Client: What is the target, and where does the binder sit?

Consultant: It is a cupredoxin domain-containing protein from Alicyclobacillaceae. The binder, a nanobody, is modelled against a site made mostly of loops, with a little strand. Every structure here is a prediction, and every outcome is inferred from those structures rather than measured.

Client: The target sequence is: MLEIGLASVFSMSLATIGIWPIGGIPLQANDATSVQIVLRDATIRPAIIQATRSQPLHLHIVNEGGKVHNFVVPAFYVFTSNLPPGTSTDVSFSPEKSGAFPFYSDAGGQPEAGLRGVLRVSPPEHSSK

The starting nanobody is: QVQLQESGGGSVQAGGSLTLSCAASGYTSEDAAFGWFRQAPGKENEGVAAIRLLDDTPTYADSVKGRFTISRDNAKDTVYLRMNSLKPEDTAIYYCASIQLDEESEQLKKYWGQGTQVTVSS

Co-folded model of the target and the binder:
Amino acid sequence: MLEIGLASVFSMSLATIGIWPIGGIPLQANDATSVQIVLRDATIRPAIIQATRSQPLHLHIVNEGGKVHNFVVPAFYVFTSNLPPGTSTDVSFSPEKSGAFPFYSDAGGQPEAGLRGVLRVSPPEHSSK
Amino acid sequence: QVQLQESGGGSVQAGGSLTLSCAASGYTSEDAAFGWFRQAPGKENEGVAAIRLLDDTPTYADSVKGRFTISRDNAKDTVYLRMNSLKPEDTAIYYCASIQLDEESEQLKKYWGQGTQVTVSS
């Protein structure tokens, strides 16, 4: 049985599981937040992504539109390949500053109308309001 | 203002390796990252890897993770892309770019080199 206990492969809340399993591997709860992002020809959903400073954020990005799109978070220098219709990609990063940061698709060289949103990064708990 | 000169492209068989170099000059503190982009025939330009100037933090496209490594020299005036386990789908013109955050528009602006051809034959 292949075990997948490495951080970037798991998208479950596994903080509880470092215990040796008998009869099954507890999937490691990982601190990463995982979000599916759907690109369409006029929208990105969800339009607001919540994250925590210094905790890994995993984005699974699927282009369900009829045109080529991509995904860019300028404040963190995060970007994807251009995605043809029907394709997907994954991006992981740990945002290093708190605040509200735009994201968008700029396939074709300019931000596409309607394909934008906001990444909201909160301070780690107990260090902020 | 920024000047970028790529080198190291060429032909290689699948499974082979190449290292691209980008000599950079004329950049300022506004140049917050350098990246490699590629364009295959009939395809859109796509990002491959980037490295932040402040702390050398790398970012990779999923399609190249584990195979490609971006790095800078000690003088920080040359950016490298080491490409291992090359596949025919890696065939493209590879461009070095200076990547700047334009704070007014909150967009990444890219300033391009001339490109270097990489051809991977099966």

Numbering runs sequentially along each chain, not by an antibody scheme. Does the nanobody mutation E106Y leave affinity intact?

Consultant: No, predicted affinity drops. Glu106 in CDR3 rests against the target's Pro102, and with tyrosine there is no reliable pose. The ring may fit poorly. The starting design remains the incumbent, our best so far.

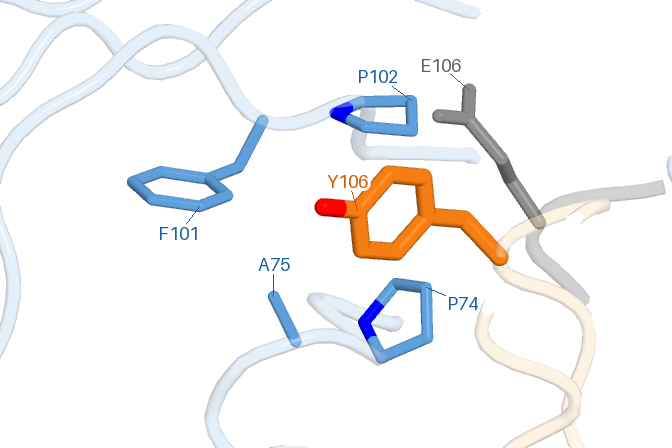
E106Y near target Pro74, Ala75, Phe101 and Pro102, with the old side chain gray, the new one orange and target residues blue. These views use one predicted model apiece and draw its polar contacts as dashes; some don't hold up in repeat predictions, and the text doesn't count them.

Client: Should L101W be avoided?

Consultant: Yes, predicted binding drops sharply. Leu101 in CDR3 only grazes target Pro74 and Tyr77, yet the variant cannot be placed confidently. Light contact probably does not mean room for tryptophan.

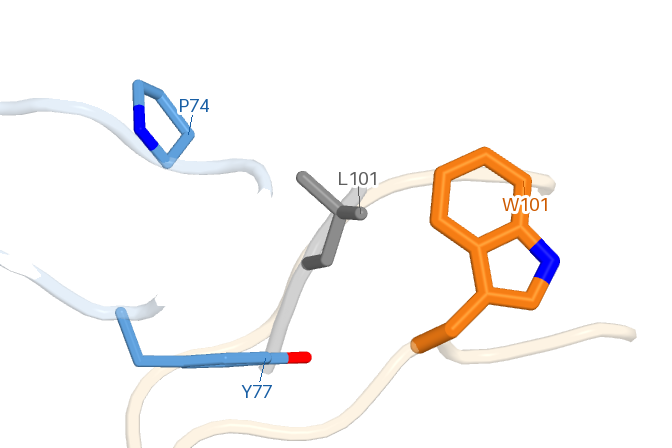
L101W overlaid on the incumbent's pose, beside target Pro74 and Tyr77.

Client: What consequence does L108K have for binding?

Consultant: Modelled binding becomes much weaker. Leu108 in CDR3 nestles among target Val72, Pro74 and Tyr77, while its backbone hydrogen-bonds to target Tyr104. Lysine yields no dependable pose, plausibly because its shape and charge suit this hydrophobic patch badly.

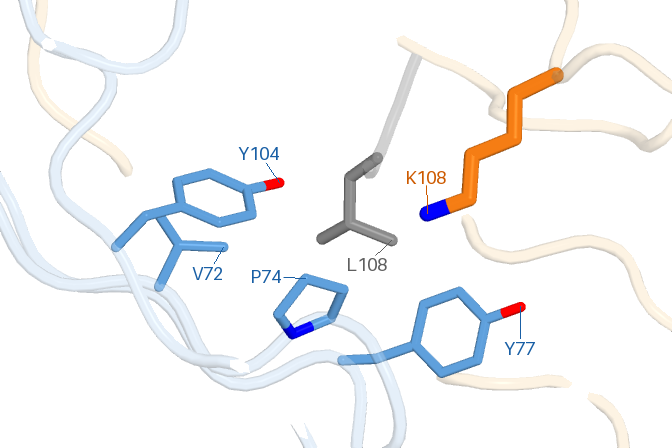
L108K overlaid near target Val72, Pro74, Tyr77 and Tyr104.

Client: Do A33T, T59V and K110E together leave affinity intact?

Consultant: No, computed affinity falls steeply. Ala33 in CDR1 leans on target Tyr77, Thr59 in CDR2 brushes it, and Lys110 in CDR3 forms a salt bridge with target Asp106. The variant has no trustworthy pose. Glutamate could repel that aspartate, but no mutation can be singled out.

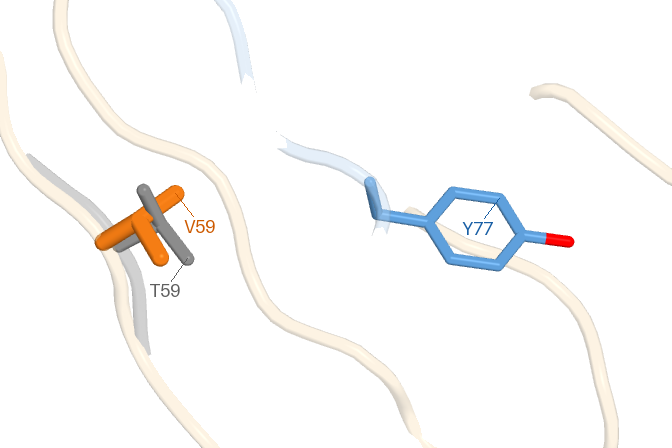
T59V overlaid beside target Tyr77.

Client: Should the combination of E103K, Q107I and K110Y be avoided?

Consultant: No, it boosts predicted binding and becomes the incumbent. All three lie in CDR3. Position 103 has no steady contact before or after. Ile107 meets target Tyr104 and Pro111 as glutamine does, perhaps suiting their rings better, and Tyr110 replaces the salt bridge to target Asp106 with a hydrogen bond. The pose shifts: framework Glu44 gains a hydrogen bond to target Asn82, and Arg52 in CDR2 leaves target Tyr77. The credit belongs to the set.

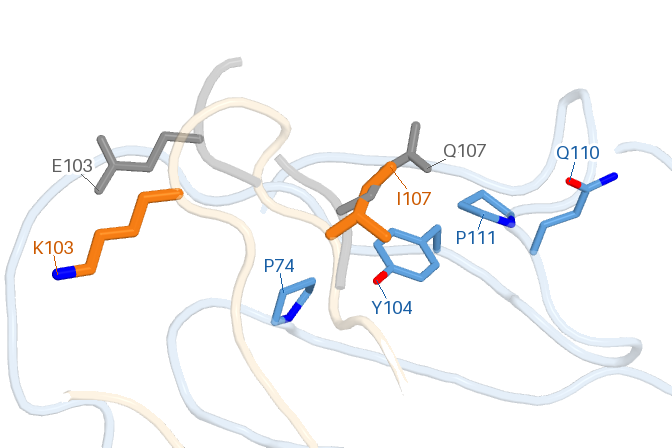
Q107I and E103K with target Pro74, Tyr104, Gln110 and Pro111.

Client: What does E106L do to the new incumbent's binding?

Consultant: It is predicted to become weaker. Leucine keeps glutamate's contact with target Pro102, but the pose moves and the binder's Glu44 loses its hydrogen bond and packing with target Asn82. That distant loss may contribute.

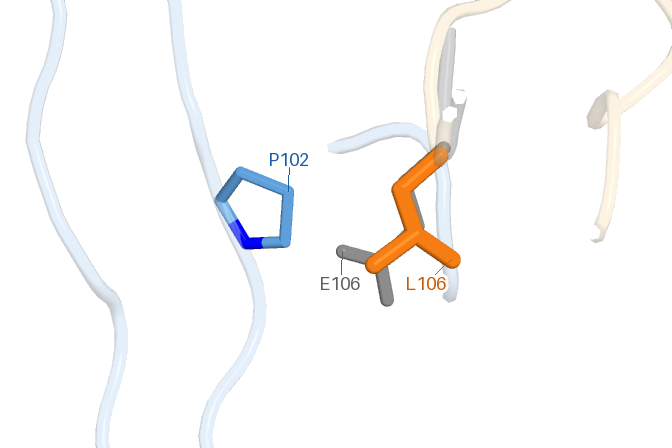
E106L beside target Pro102.

Client: Does L108W leave affinity intact?

Consultant: No, expected affinity drops greatly. Leucine's fit against target Val72, Pro74 and Tyr77 gives way to an uncertain pose. Tryptophan is hydrophobic too, but presumably too bulky.

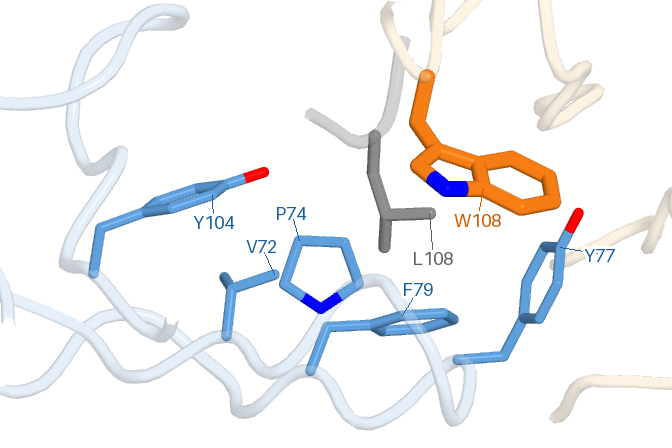
L108W overlaid near target Val72, Pro74, Tyr77, Phe79 and Tyr104.

Client: Should I avoid combining R52W, I99M and Y110F?

Consultant: Yes, modelled binding falls a long way. In the incumbent, Arg52 has no stable contact, Ile99 in CDR3 lies against target Tyr77 and Phe79, and Tyr110 hydrogen-bonds to target Asp106. No convincing pose emerges for the variant. Phenylalanine lacks tyrosine's hydroxyl, though either other mutation could matter as much.

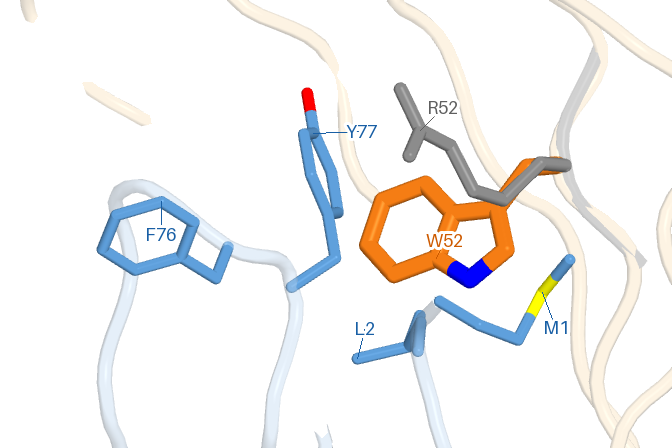
R52W overlaid near target Met1, Leu2, Phe76 and Tyr77.

Client: What consequence do A33I, R52Q and I107D have together?

Consultant: Predicted binding becomes far weaker. Beforehand, the binder's Ala33 skims target Tyr77, its Arg52 has no steady partner, and its Ile107 sits against target Tyr104 and Pro111. Afterwards the placement is unreliable. Bulk and charge change together, so this variant cannot separate the causes.

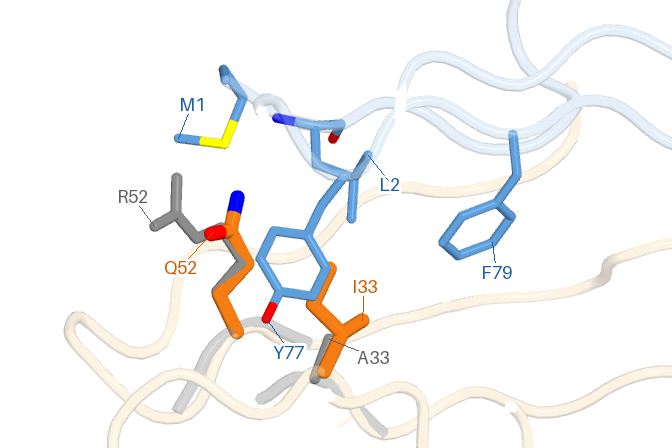
R52Q and A33I overlaid near target Met1, Leu2, Tyr77 and Phe79.

Client: Does I107D alone leave affinity intact?

Consultant: No, predicted affinity plunges, and no pose is credible. Aspartate puts a short, charged group where isoleucine covers target Tyr104 and Pro111, probably spoiling that packing. This could suffice to explain the previous variant, without clearing its other mutations.

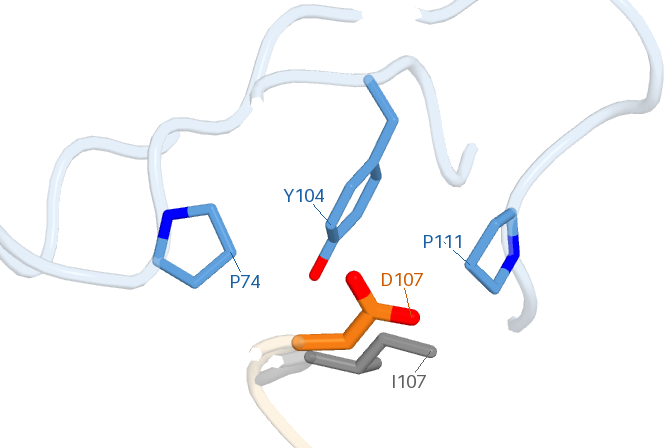
I107D overlaid near target Pro74, Tyr104 and Pro111.

Client: Should I107L be avoided?

Consultant: Yes, computed binding drops heavily. Isoleucine and glutamine both reach target Tyr104 and Pro111, yet leucine gives no reliable pose. Hydrophobicity alone seems insufficient. Where the side chain branches may matter, but the contacts do not settle it.

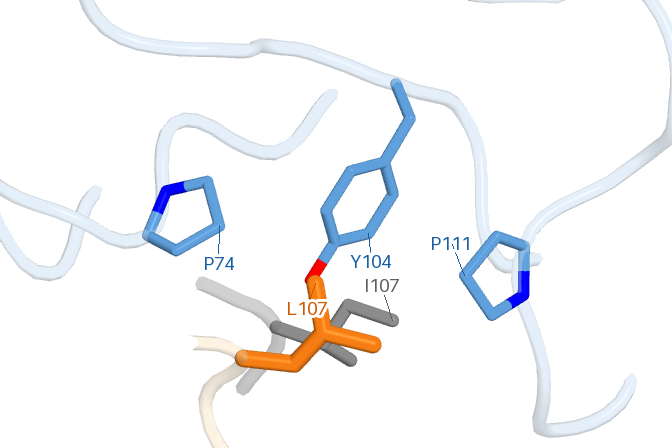
I107L overlaid near target Pro74, Tyr104 and Pro111.

Client: What happens to binding with D31S, T59I and Y110L?

Consultant: It is expected to become much weaker. Asp31 in CDR1 lies against target Tyr77 and makes a backbone hydrogen bond to it. The binder's Thr59 has no lasting contact, while its Tyr110 bonds to target Asp106. The variant cannot be placed with confidence. Leucine cannot replace tyrosine's hydroxyl, but the blame remains unassigned.

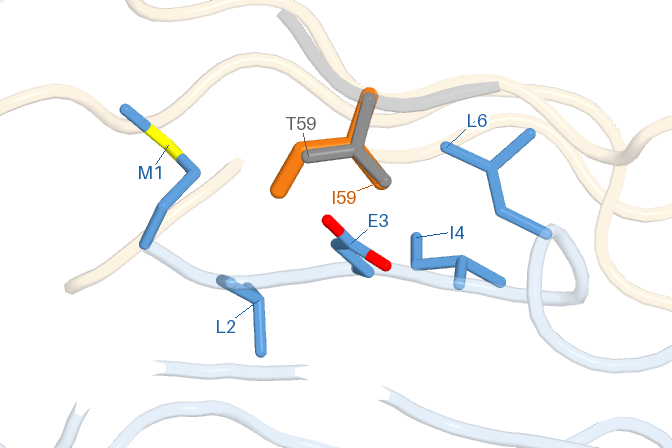
T59I overlaid near target Met1, Leu2, Glu3, Ile4 and Leu6.

Client: Does T59Y leave affinity intact?

Consultant: No, modelled affinity drops. Where threonine has no steady partner, tyrosine touches target Pro74 and Phe79 and hydrogen-bonds to target Asp106, but in a different pose. The incumbent's CDR3 already uses those residues, so the new contacts may displace a better arrangement.

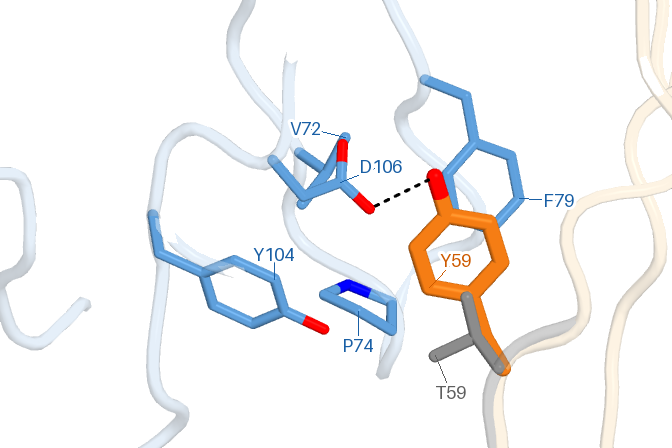
T59Y with target Val72, Pro74, Phe79, Tyr104 and Asp106, the old binder overlaid on the new pose.

Client: Should L108V be avoided?

Consultant: Yes, predicted binding falls sharply, with no dependable pose. Valine may be too short to span target Val72, Pro74 and Tyr77. Together with lysine and tryptophan, it suggests a patch closely matched to leucine.

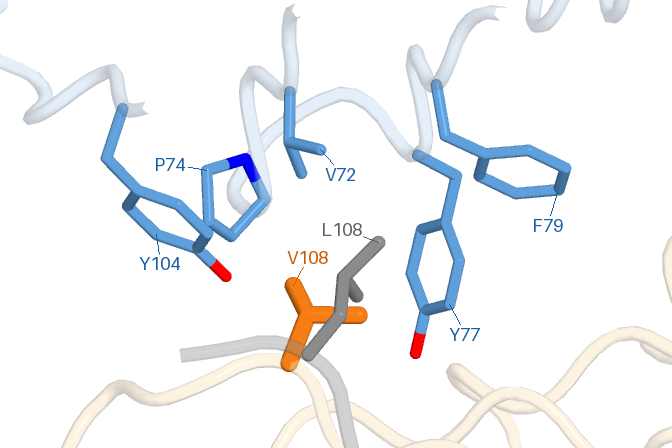
L108V overlaid near target Val72, Pro74, Tyr77, Phe79 and Tyr104.

Client: What consequence does A32G have?

Consultant: Computed binding becomes stronger, making this variant the incumbent. Both alanine and glycine at this CDR1 position just brush target Tyr77. The pose shifts, and the binder's Glu44 loses its hydrogen bond to target Asn82. The contacts do not explain the gain, though glycine may let the loop settle more comfortably.

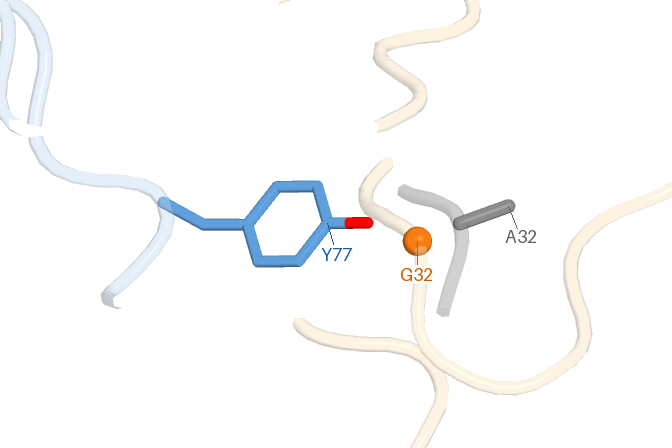
A32G beside target Tyr77.

Client: Does D55R leave affinity intact?

Consultant: Predicted affinity actually increases, and the mutation is kept. Asp55 in CDR2 sits close to target Glu96, another negative charge. Arginine forms a salt bridge with it as the pose adjusts, probably turning repulsion into attraction.

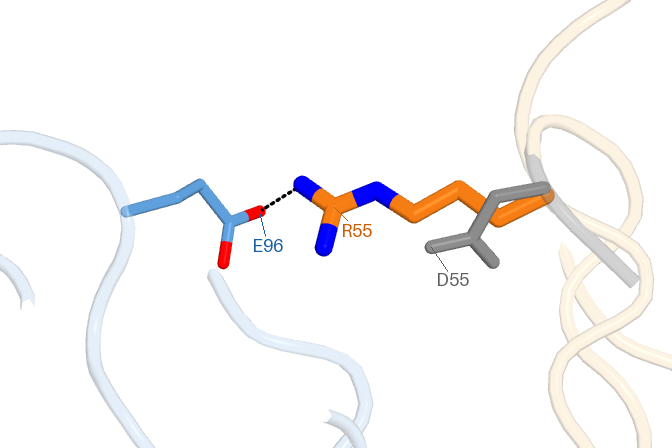
D55R beside target Glu96, the old binder overlaid on the new pose.

Client: Should R52M be avoided?

Consultant: Yes, modelled binding drops. In this incumbent, Arg52 rests on target Tyr77 and forms its own salt bridge with target Glu96. Methionine keeps the ring contact in a shifted pose but loses the bridge, suggesting that the charge matters.

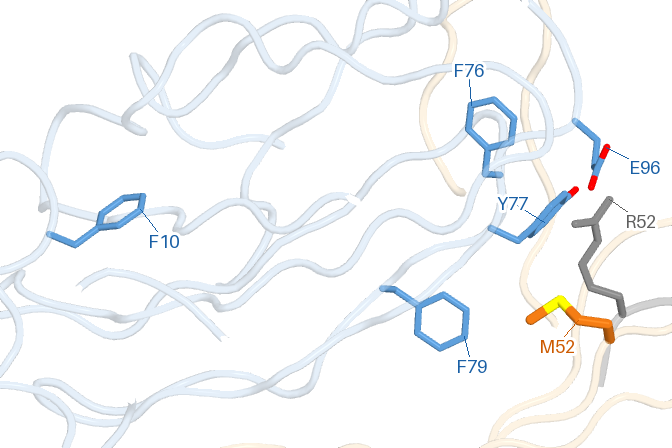
R52M with target Phe10, Phe76, Tyr77, Phe79 and Glu96.

Client: Which design comes out best overall?

Consultant: The one carrying A32G, D55R, E103K, Q107I and K110Y. It is predicted to bind far better than the start, with a confidently modelled interface. Its sequence is: QVQLQESGGGSVQAGGSLTLSCAASGYTSEDGAFGWFRQAPGKENEGVAAIRLLRDTPTYADSVKGRFTISRDNAKDTVYLRMNSLKPEDTAIYYCASIQLDKESEILKYYWGQGTQVTVSS

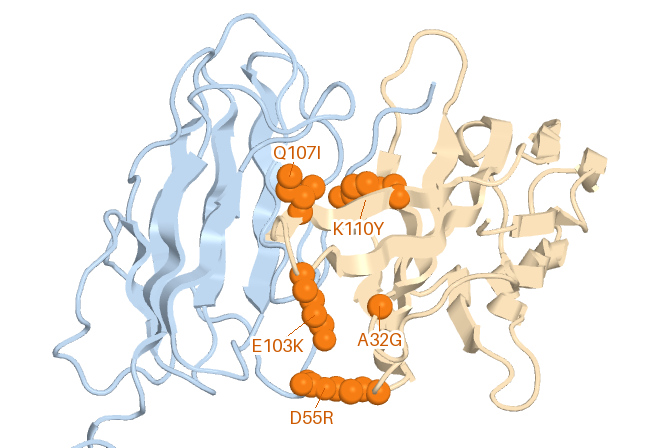
The whole final complex, with the target pale blue, the binder pale orange and side chains that differ from the start as orange spheres.

Client: So what does this target want from a binder?

Consultant: The predictions favor closely fitted hydrophobic side chains in CDR3: Leu108 against target Val72, Pro74 and Tyr77, Ile107 against target Tyr104 and Pro111, and Ile99 and Leu101 around target Tyr77. The binder's Phe37 and Ala50 cover target Phe79, though no variant tests them.

Around that core, they favor positive charges at binder positions 52 and 55, facing target Glu96, along with glycine at 32 and glutamate at 106 of the binder. A hydrogen-bond donor at binder position 110 appears to suit target Asp106, although that position never changes alone.

They argue against tryptophan at binder position 101, resizing or charging Leu108, and replacing Ile107 with aspartate or even leucine. They also discourage tyrosine at binder position 59, where new contacts come with a different pose.